# Mutating a nanobody against a Butyrivibrio ParE toxin

A lone phenylalanine, set on a helix rich in acidic residues, distinguished the site studied on the ParE toxin of a type II toxin-antitoxin system (parDE) from an unclassified Butyrivibrio. The binder was a 118-residue nanobody. All structures and binding effects reported here were computed rather than measured.

Target sequence: MNVFEVKATTQAEEQIREIAYHISVTLQAPDAAAAMLDDLDEAFETISKNPERQFLVEEEPWHSEGVRKIKVKNYLVYFWIDIEHAAVQVTGVCYAKRDQKKFLSKMDLH

Starting nanobody: QVQLVESGGGLVQPGGSLRLSCVASGFTYGPRSANWFRQAPGKEREFVAGVYEFVDLTYYADSVKGRFTVSRDDAKNTVYLQMNSLKPEDTGVYYCKRRWSPRGGILWGQGTQVTVSS

The predicted pose of the binder on its target:
């Protein structure tokens, strides 16, 4: 049962492409890239159904903006809930070990 | 009923071309990833090529880069594998793998035989 449509900002889409390209081409592991994309799809379904169950980002202004995160193995997915349009806007996808404060400082919400 | 049906396999000479199709039917949720795998006699199934719909990304095994192209026709719910410059080592059964539902909803087709021989 899908409740919310999952969308992504242009920036988030580029981040997904970059991660997949890095795994498939740079690391020469296209099977691993396919597996990561499957994991990402599973996370998208989770936030499609129960987006409010995911923790808010603690740092301001993201907390007040309603930005939430979900961990997908070694990755974090940032998103917010667009109640008006029954959608979840994915705003960022990155390695969890990256400097998240720096990542958030450059994240587009739209 | 949810189904994946591959077609387009056959016998072809080295250097020839084939176009494989994977038609999905009965899907109420659009597939987000589609992957081609192949299996030669006595070998394990290996990844060939894939596409990820959400960001329109394609990716390939090193052994087929520059020779194979994966594409989609969303209106027909079909994924294609264009195979050019075929070699005997490309011989095998080609399978389509697509995600049908969120959890545990990965489907495989029954496969289509590709034989590259004189």

Numbering ran sequentially along each chain, not by an antibody scheme. Every mutation was in the binder, and each mutant was built on and compared with the template, the best design up to that point.

## Y52L+Y59V

In a word, the predicted binding of Y52L+Y59V was worse. In CDR2, L52 kept the tyrosine's packing on target I16, L37 and D41 and reached F44, but could not hydrogen-bond to D41. V59 left target A34 and L37 for R17 as the binder shifted. The new hydrophobic contacts apparently did not repay these losses.

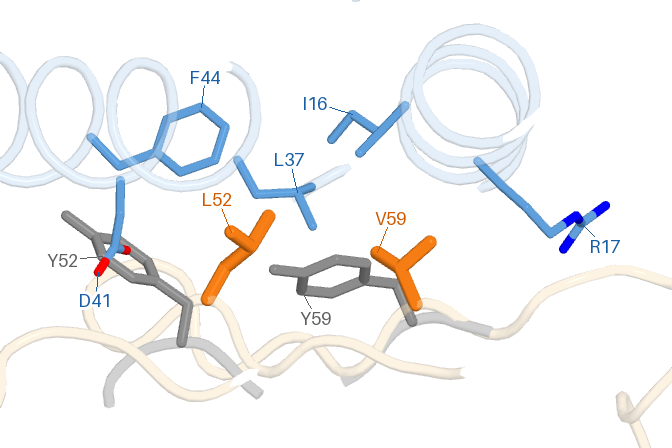
Y52L+Y59V near target I16, R17, L37, D41 and F44, with the old binder laid onto the new pose, old side chains gray, new ones orange and target residues blue. Only one of the repeated predictions is pictured each time, with dashes for its possible hydrogen bonds; the text follows the consensus of the predictions, so the two can differ.

## Y29R+Y59R

Y29R+Y59R rendered the modelled binder far less sticky, and no reliable pose emerged. Y29 in CDR1 had made no steady contact, whereas Y59 had covered target A34 and L37, a nonpolar patch that probably suited a charged arginine poorly.

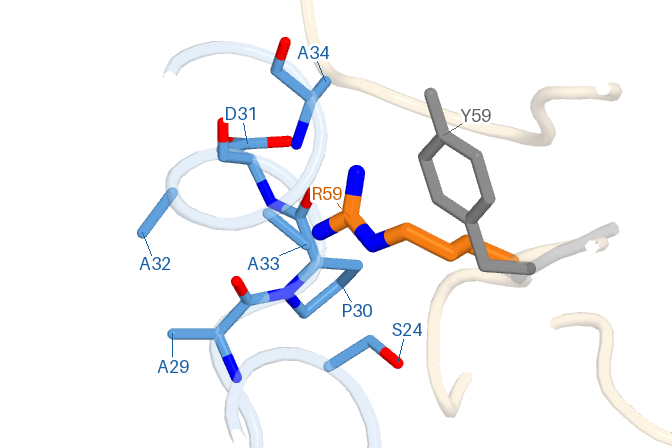
Y59R overlaid on the template's pose, near target P30, D31, A33 and A34.

## R32I+Y52I

R32I+Y52I hurt predicted binding badly and left the binder's placement uncertain. Both original residues had touched target D41, R32 from CDR1 and Y52 through a hydrogen bond. Two isoleucines offered that carboxylate neither a positive charge nor a side-chain donor.

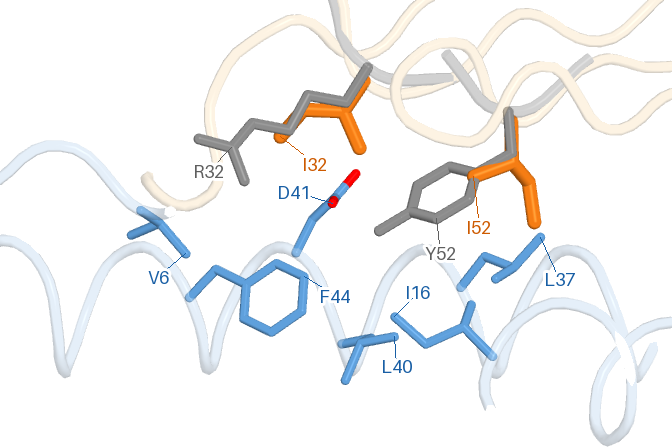
R32I+Y52I overlaid on the template's pose, near target I16, L37, D41 and F44.

## Y29F+R103L

With Y29F+R103L installed, the nanobody was predicted to be a roughly equivalent binder. Position 29 stayed clear of the target, and L103 in CDR3 gave up only the arginine's faint touch on target E42. The original template was kept.

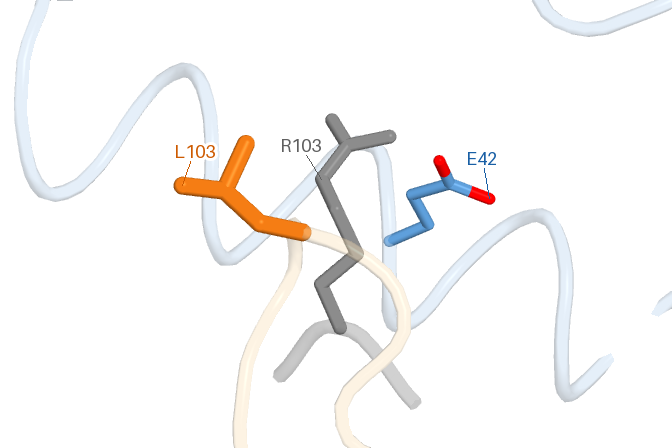
R103L beside target E42.

## Y59H+R99W

Y59H+R99W was expected to weaken binding greatly, and no dependable complex was found. Histidine was smaller and more polar than the tyrosine on target A34 and L37. In CDR3, tryptophan replaced a cation beside target D41 with a bulky neutral ring. Either could have been responsible.

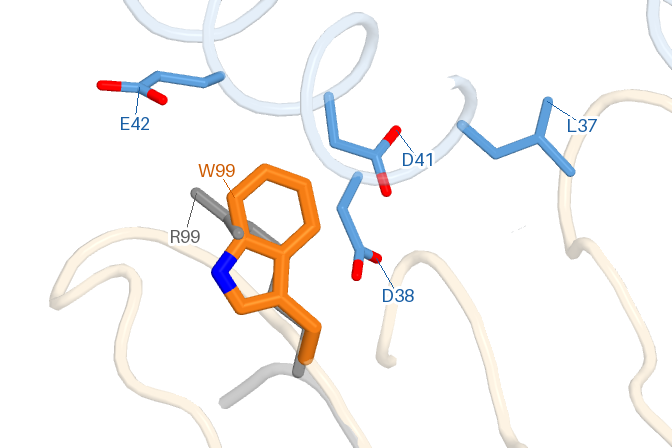
R99W overlaid on the template's pose, near target L37, D38, D41 and E42.

## F54L+Y59S

The model suggested that F54L+Y59S left affinity lower than before, with the binding mode unresolved. F54 in CDR2 had lain among target V6, A8, I16 and F44, where strand met helices. Both mutations removed an aromatic ring, probably leaving nonpolar target surface less covered.

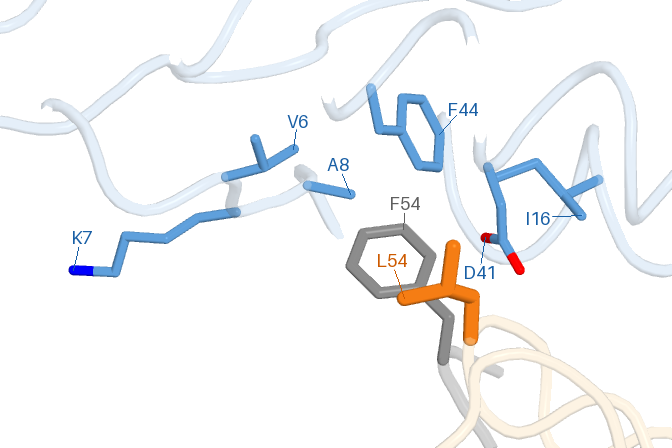
F54L overlaid on the template's pose, near target V6, A8, I16 and F44.

## R32L+P102G

For R32L+P102G, the computed verdict was worse, and the pose was doubtful. R32 had rested against target D41, and P102 in CDR3 against target E45. Losing a charge near these acids, or loosening the loop with glycine, may have mattered.

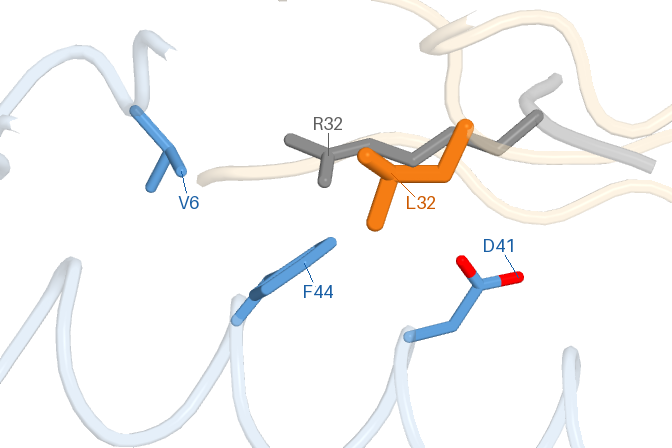
R32L near target V6, D41 and F44.

## R32L+S33Y

R32L+S33Y made the binder much less sticky in the prediction, which settled on no clear pose. S33 in CDR1 had hydrogen-bonded to target D38. Tyrosine retained a hydroxyl but carried it much farther out, while leucine again removed the charge beside target D41.

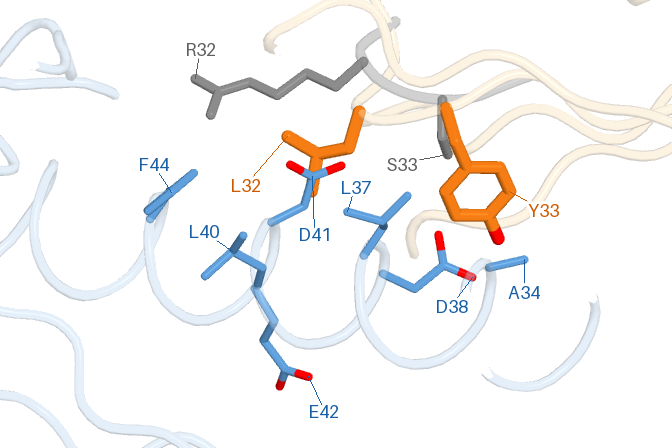
R32L+S33Y overlaid on the template's pose, near target L37, D38 and D41.

## S33A+V55H

S33A+V55H did great harm to predicted binding, and its contacts could not be trusted. Alanine deleted the hydroxyl that had bonded to target D38. In CDR2, histidine put a polar ring where valine had fitted against target E13, I16 and R17.

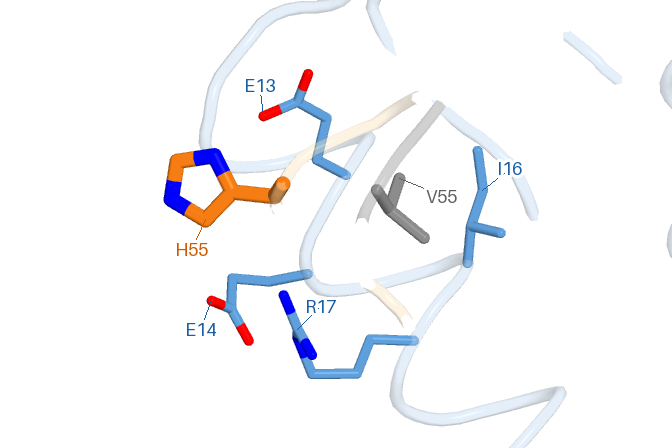
V55H near target E13, I16 and R17.

## N35A+L57P

Carrying N35A+L57P, the nanobody was modelled as a far inferior binder of uncertain orientation. N35 in CDR1 had only grazed target A34, and L57 target A20 and L37. These contacts hardly explained the loss, although proline may have distorted CDR2.

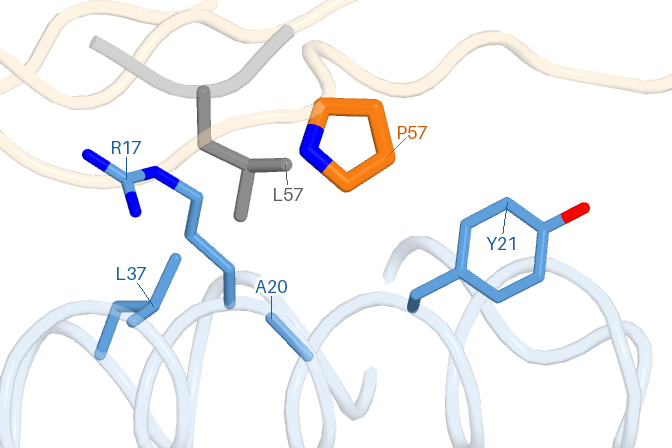
L57P overlaid on the template's pose, near target R17, A20 and L37.

## S33Y+Y52I

S33Y+Y52I was expected to weaken binding sharply and yielded no convincing arrangement. It altered both binder side chains that had hydrogen-bonded to target D38 and D41, plausibly crowding the first acid and depriving the second of its donor.

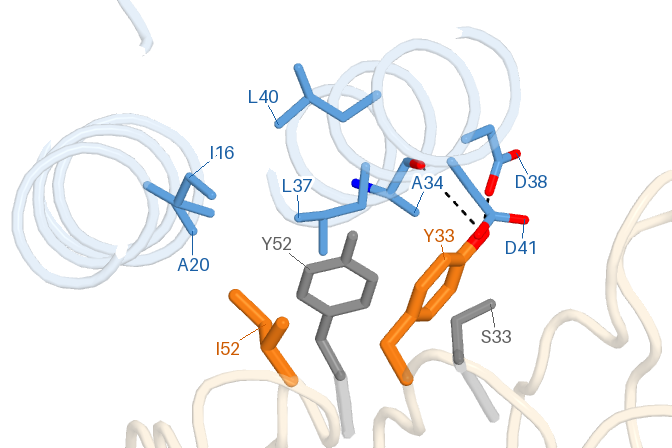
S33Y+Y52I near target I16, L37, D38 and D41.

## S33N+Y52W

According to the model, S33N+Y52W raised affinity, and it became the template. N33 kept the hydrogen bond to target D38, added bonds to the backbone of A34 and, through its own backbone, to D41, and touched L37. W52 preserved the tyrosine's contacts, including the D41 hydrogen bond, while extending to target L40 and F44. The indole seemed to combine broader packing with a donor, although the two mutations were not separated. Binder F54 and V55 both lost contact with target I16.

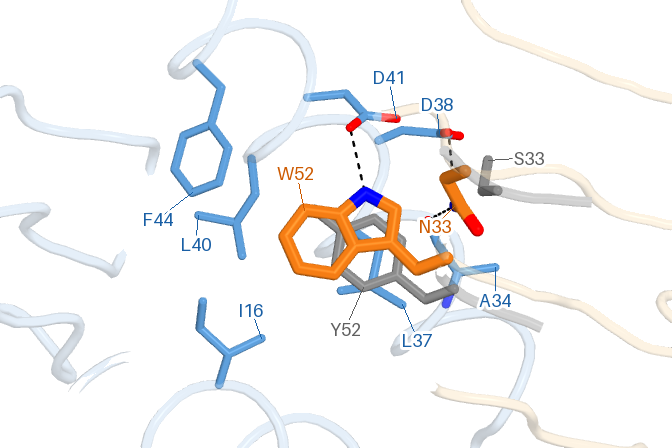
S33N+Y52W among target A34, L37, D38, L40, D41 and F44.

## R32L+N35S

The prediction for R32L+N35S came down to one word: worse. L32 packed on target D41, which the arginine now scarcely reached, and S35 lost a marginal contact with target A34. The contacts gave no clear reason, though the arginine's charge may have helped at a distance.

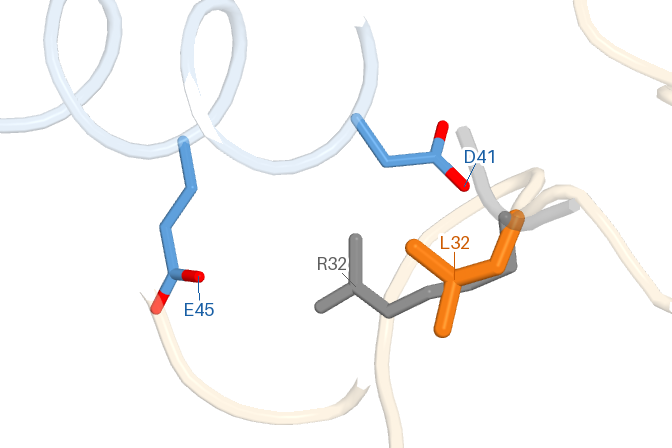
R32L near target D41 and E45.

## P31L+V55L

P31L+V55L rendered the modelled binder stickier and was carried forward. L55 kept target E13 and R17 and recovered both the packing on I16 and a backbone hydrogen bond to R17 seen in the starting design. L31 in CDR1 lost the proline's light touch on target D41 and F44. The longer side chain at 55 was thus the likelier, though unproven, contributor.

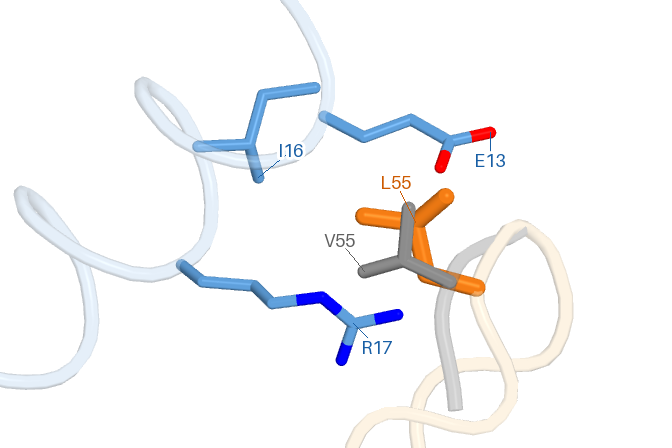
V55L against target E13, I16 and R17.

## W100Y+R103G

W100Y+R103G helped predicted binding and became the next template. The contacts did not explain why: neither CDR3 residue had steadily touched the target, Y100 still did not, and G103 merely brushed target E42. An effect on loop shape was possible.

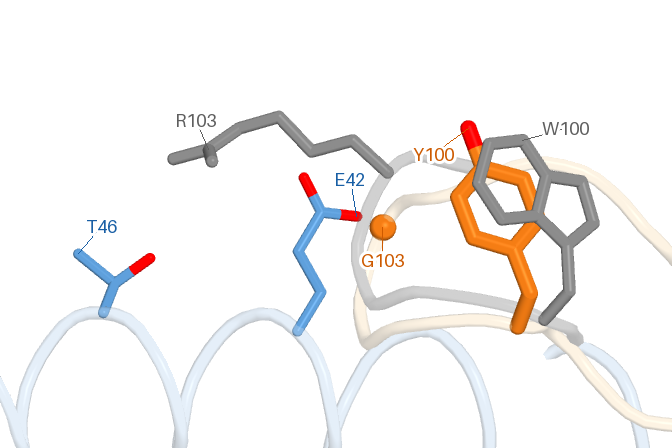
W100Y+R103G near target E42 and T46.

## W52Y+P102G

With W52Y+P102G in place, the computed result was an inferior binder. Y52 touched target L37, D38 and D41 but lost I16, L40, F44 and the hydrogen bond to D41. G102 only skimmed target E42 and E45, and the pose moved. This was consistent with tryptophan anchoring the interface, although glycine may have shared the blame.

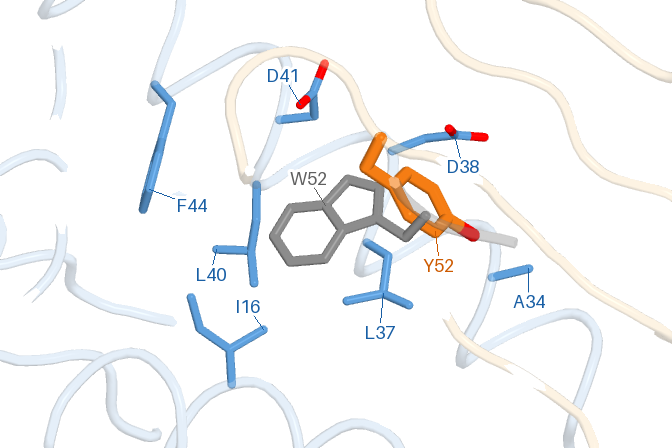
W52Y near target I16, L37, L40, D41 and F44.

## R32L+N33Y

R32L+N33Y was expected to weaken binding severely. Leucine still packed on target D41 but forfeited the salt bridge that R32 now formed with target E45. Y33 bonded to target D38 but no longer to the A34 backbone. The binder shifted, possibly to accommodate the ring, and its R99 and P102 lost their packing on target D38 and E45.

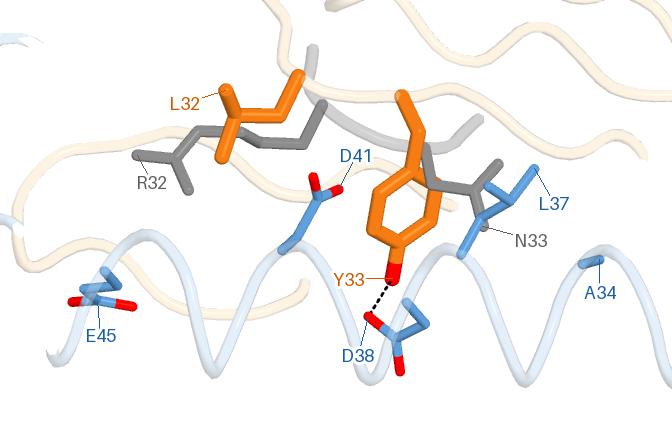
R32L+N33Y near target A34, D38, D41 and E45.

## N33R+F54Y

The model put the affinity of N33R+F54Y far below the template's and could not place it securely. Despite its complementary charge, arginine was probably too long to reproduce the asparagine's bonds to target A34 and D38. Tyrosine added a hydroxyl to the largely nonpolar niche of target V6, K7, A8 and F44.

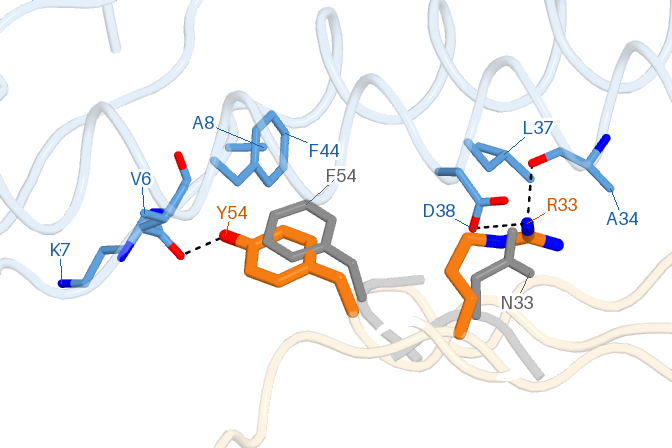
N33R+F54Y near target V6, A8, A34, D38 and F44.

## W52F+L55Y

Summed up briefly, predicted binding for W52F+L55Y was far worse, with no credible pose. Phenylalanine lacked the indole's breadth and its donor for target D41, while tyrosine may have been too bulky for the leucine's place against target E13, I16 and R17.

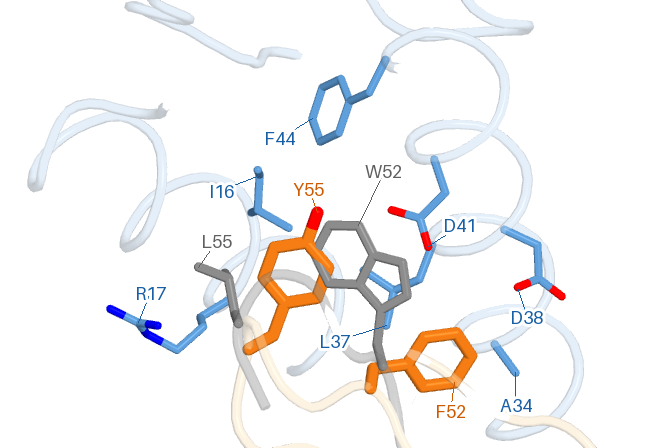
W52F+L55Y near target I16, R17, L37, D41 and F44.

## The final design and the target's preferences

The best design carried P31L+S33N+Y52W+V55L+W100Y+R103G. It had a confidently modelled interface and was predicted to bind far better than the starting nanobody.

Final nanobody: QVQLVESGGGLVQPGGSLRLSCVASGFTYGLRNANWFRQAPGKEREFVAGVWEFLDLTYYADSVKGRFTVSRDDAKNTVYLQMNSLKPEDTGVYYCKRRYSPGGGILWGQGTQVTVSS

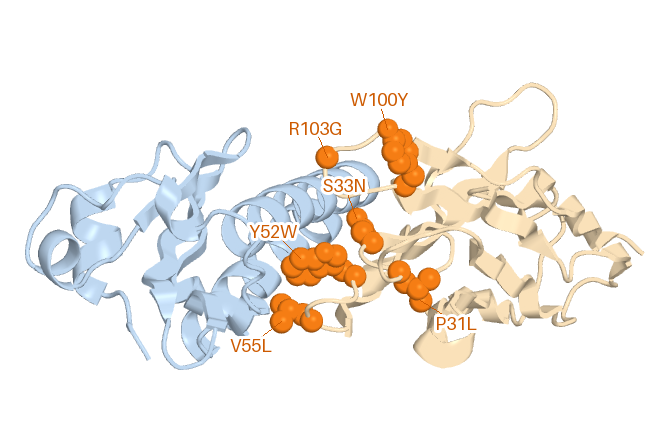
The whole final complex, with the target pale blue, the binder pale orange and side chains differing from the start as orange spheres.

Because mutations came in pairs, preferences at single positions remained inferences. The predictions favored hydrophobic coverage from CDR2: a broad, hydrogen-bond-donating tryptophan at 52 for target I16, L37, L40, D41 and F44; phenylalanine at 54 for target V6, A8 and F44; leucine at 55 along target E13, I16 and R17; and tyrosine at 59 over target A34 and L37. Framework F47, never mutated, covered target P30 and D31.

On the acidic helix, the predictions favored a compact polar asparagine at binder position 33, bonding to target D38 and the A34 backbone. Positive charges accompanied it, with binder K97 and R99 paired to target D38 and binder R32 to target E45, where binder P102 also packed.

The predictions disfavored mutants with aliphatic residues at 32, alanine or large side chains at 33, no side-chain donor at 52, rings at 55, proline at 57, tryptophan at 99, glycine at 102, or any of the tested replacements for F54 and Y59.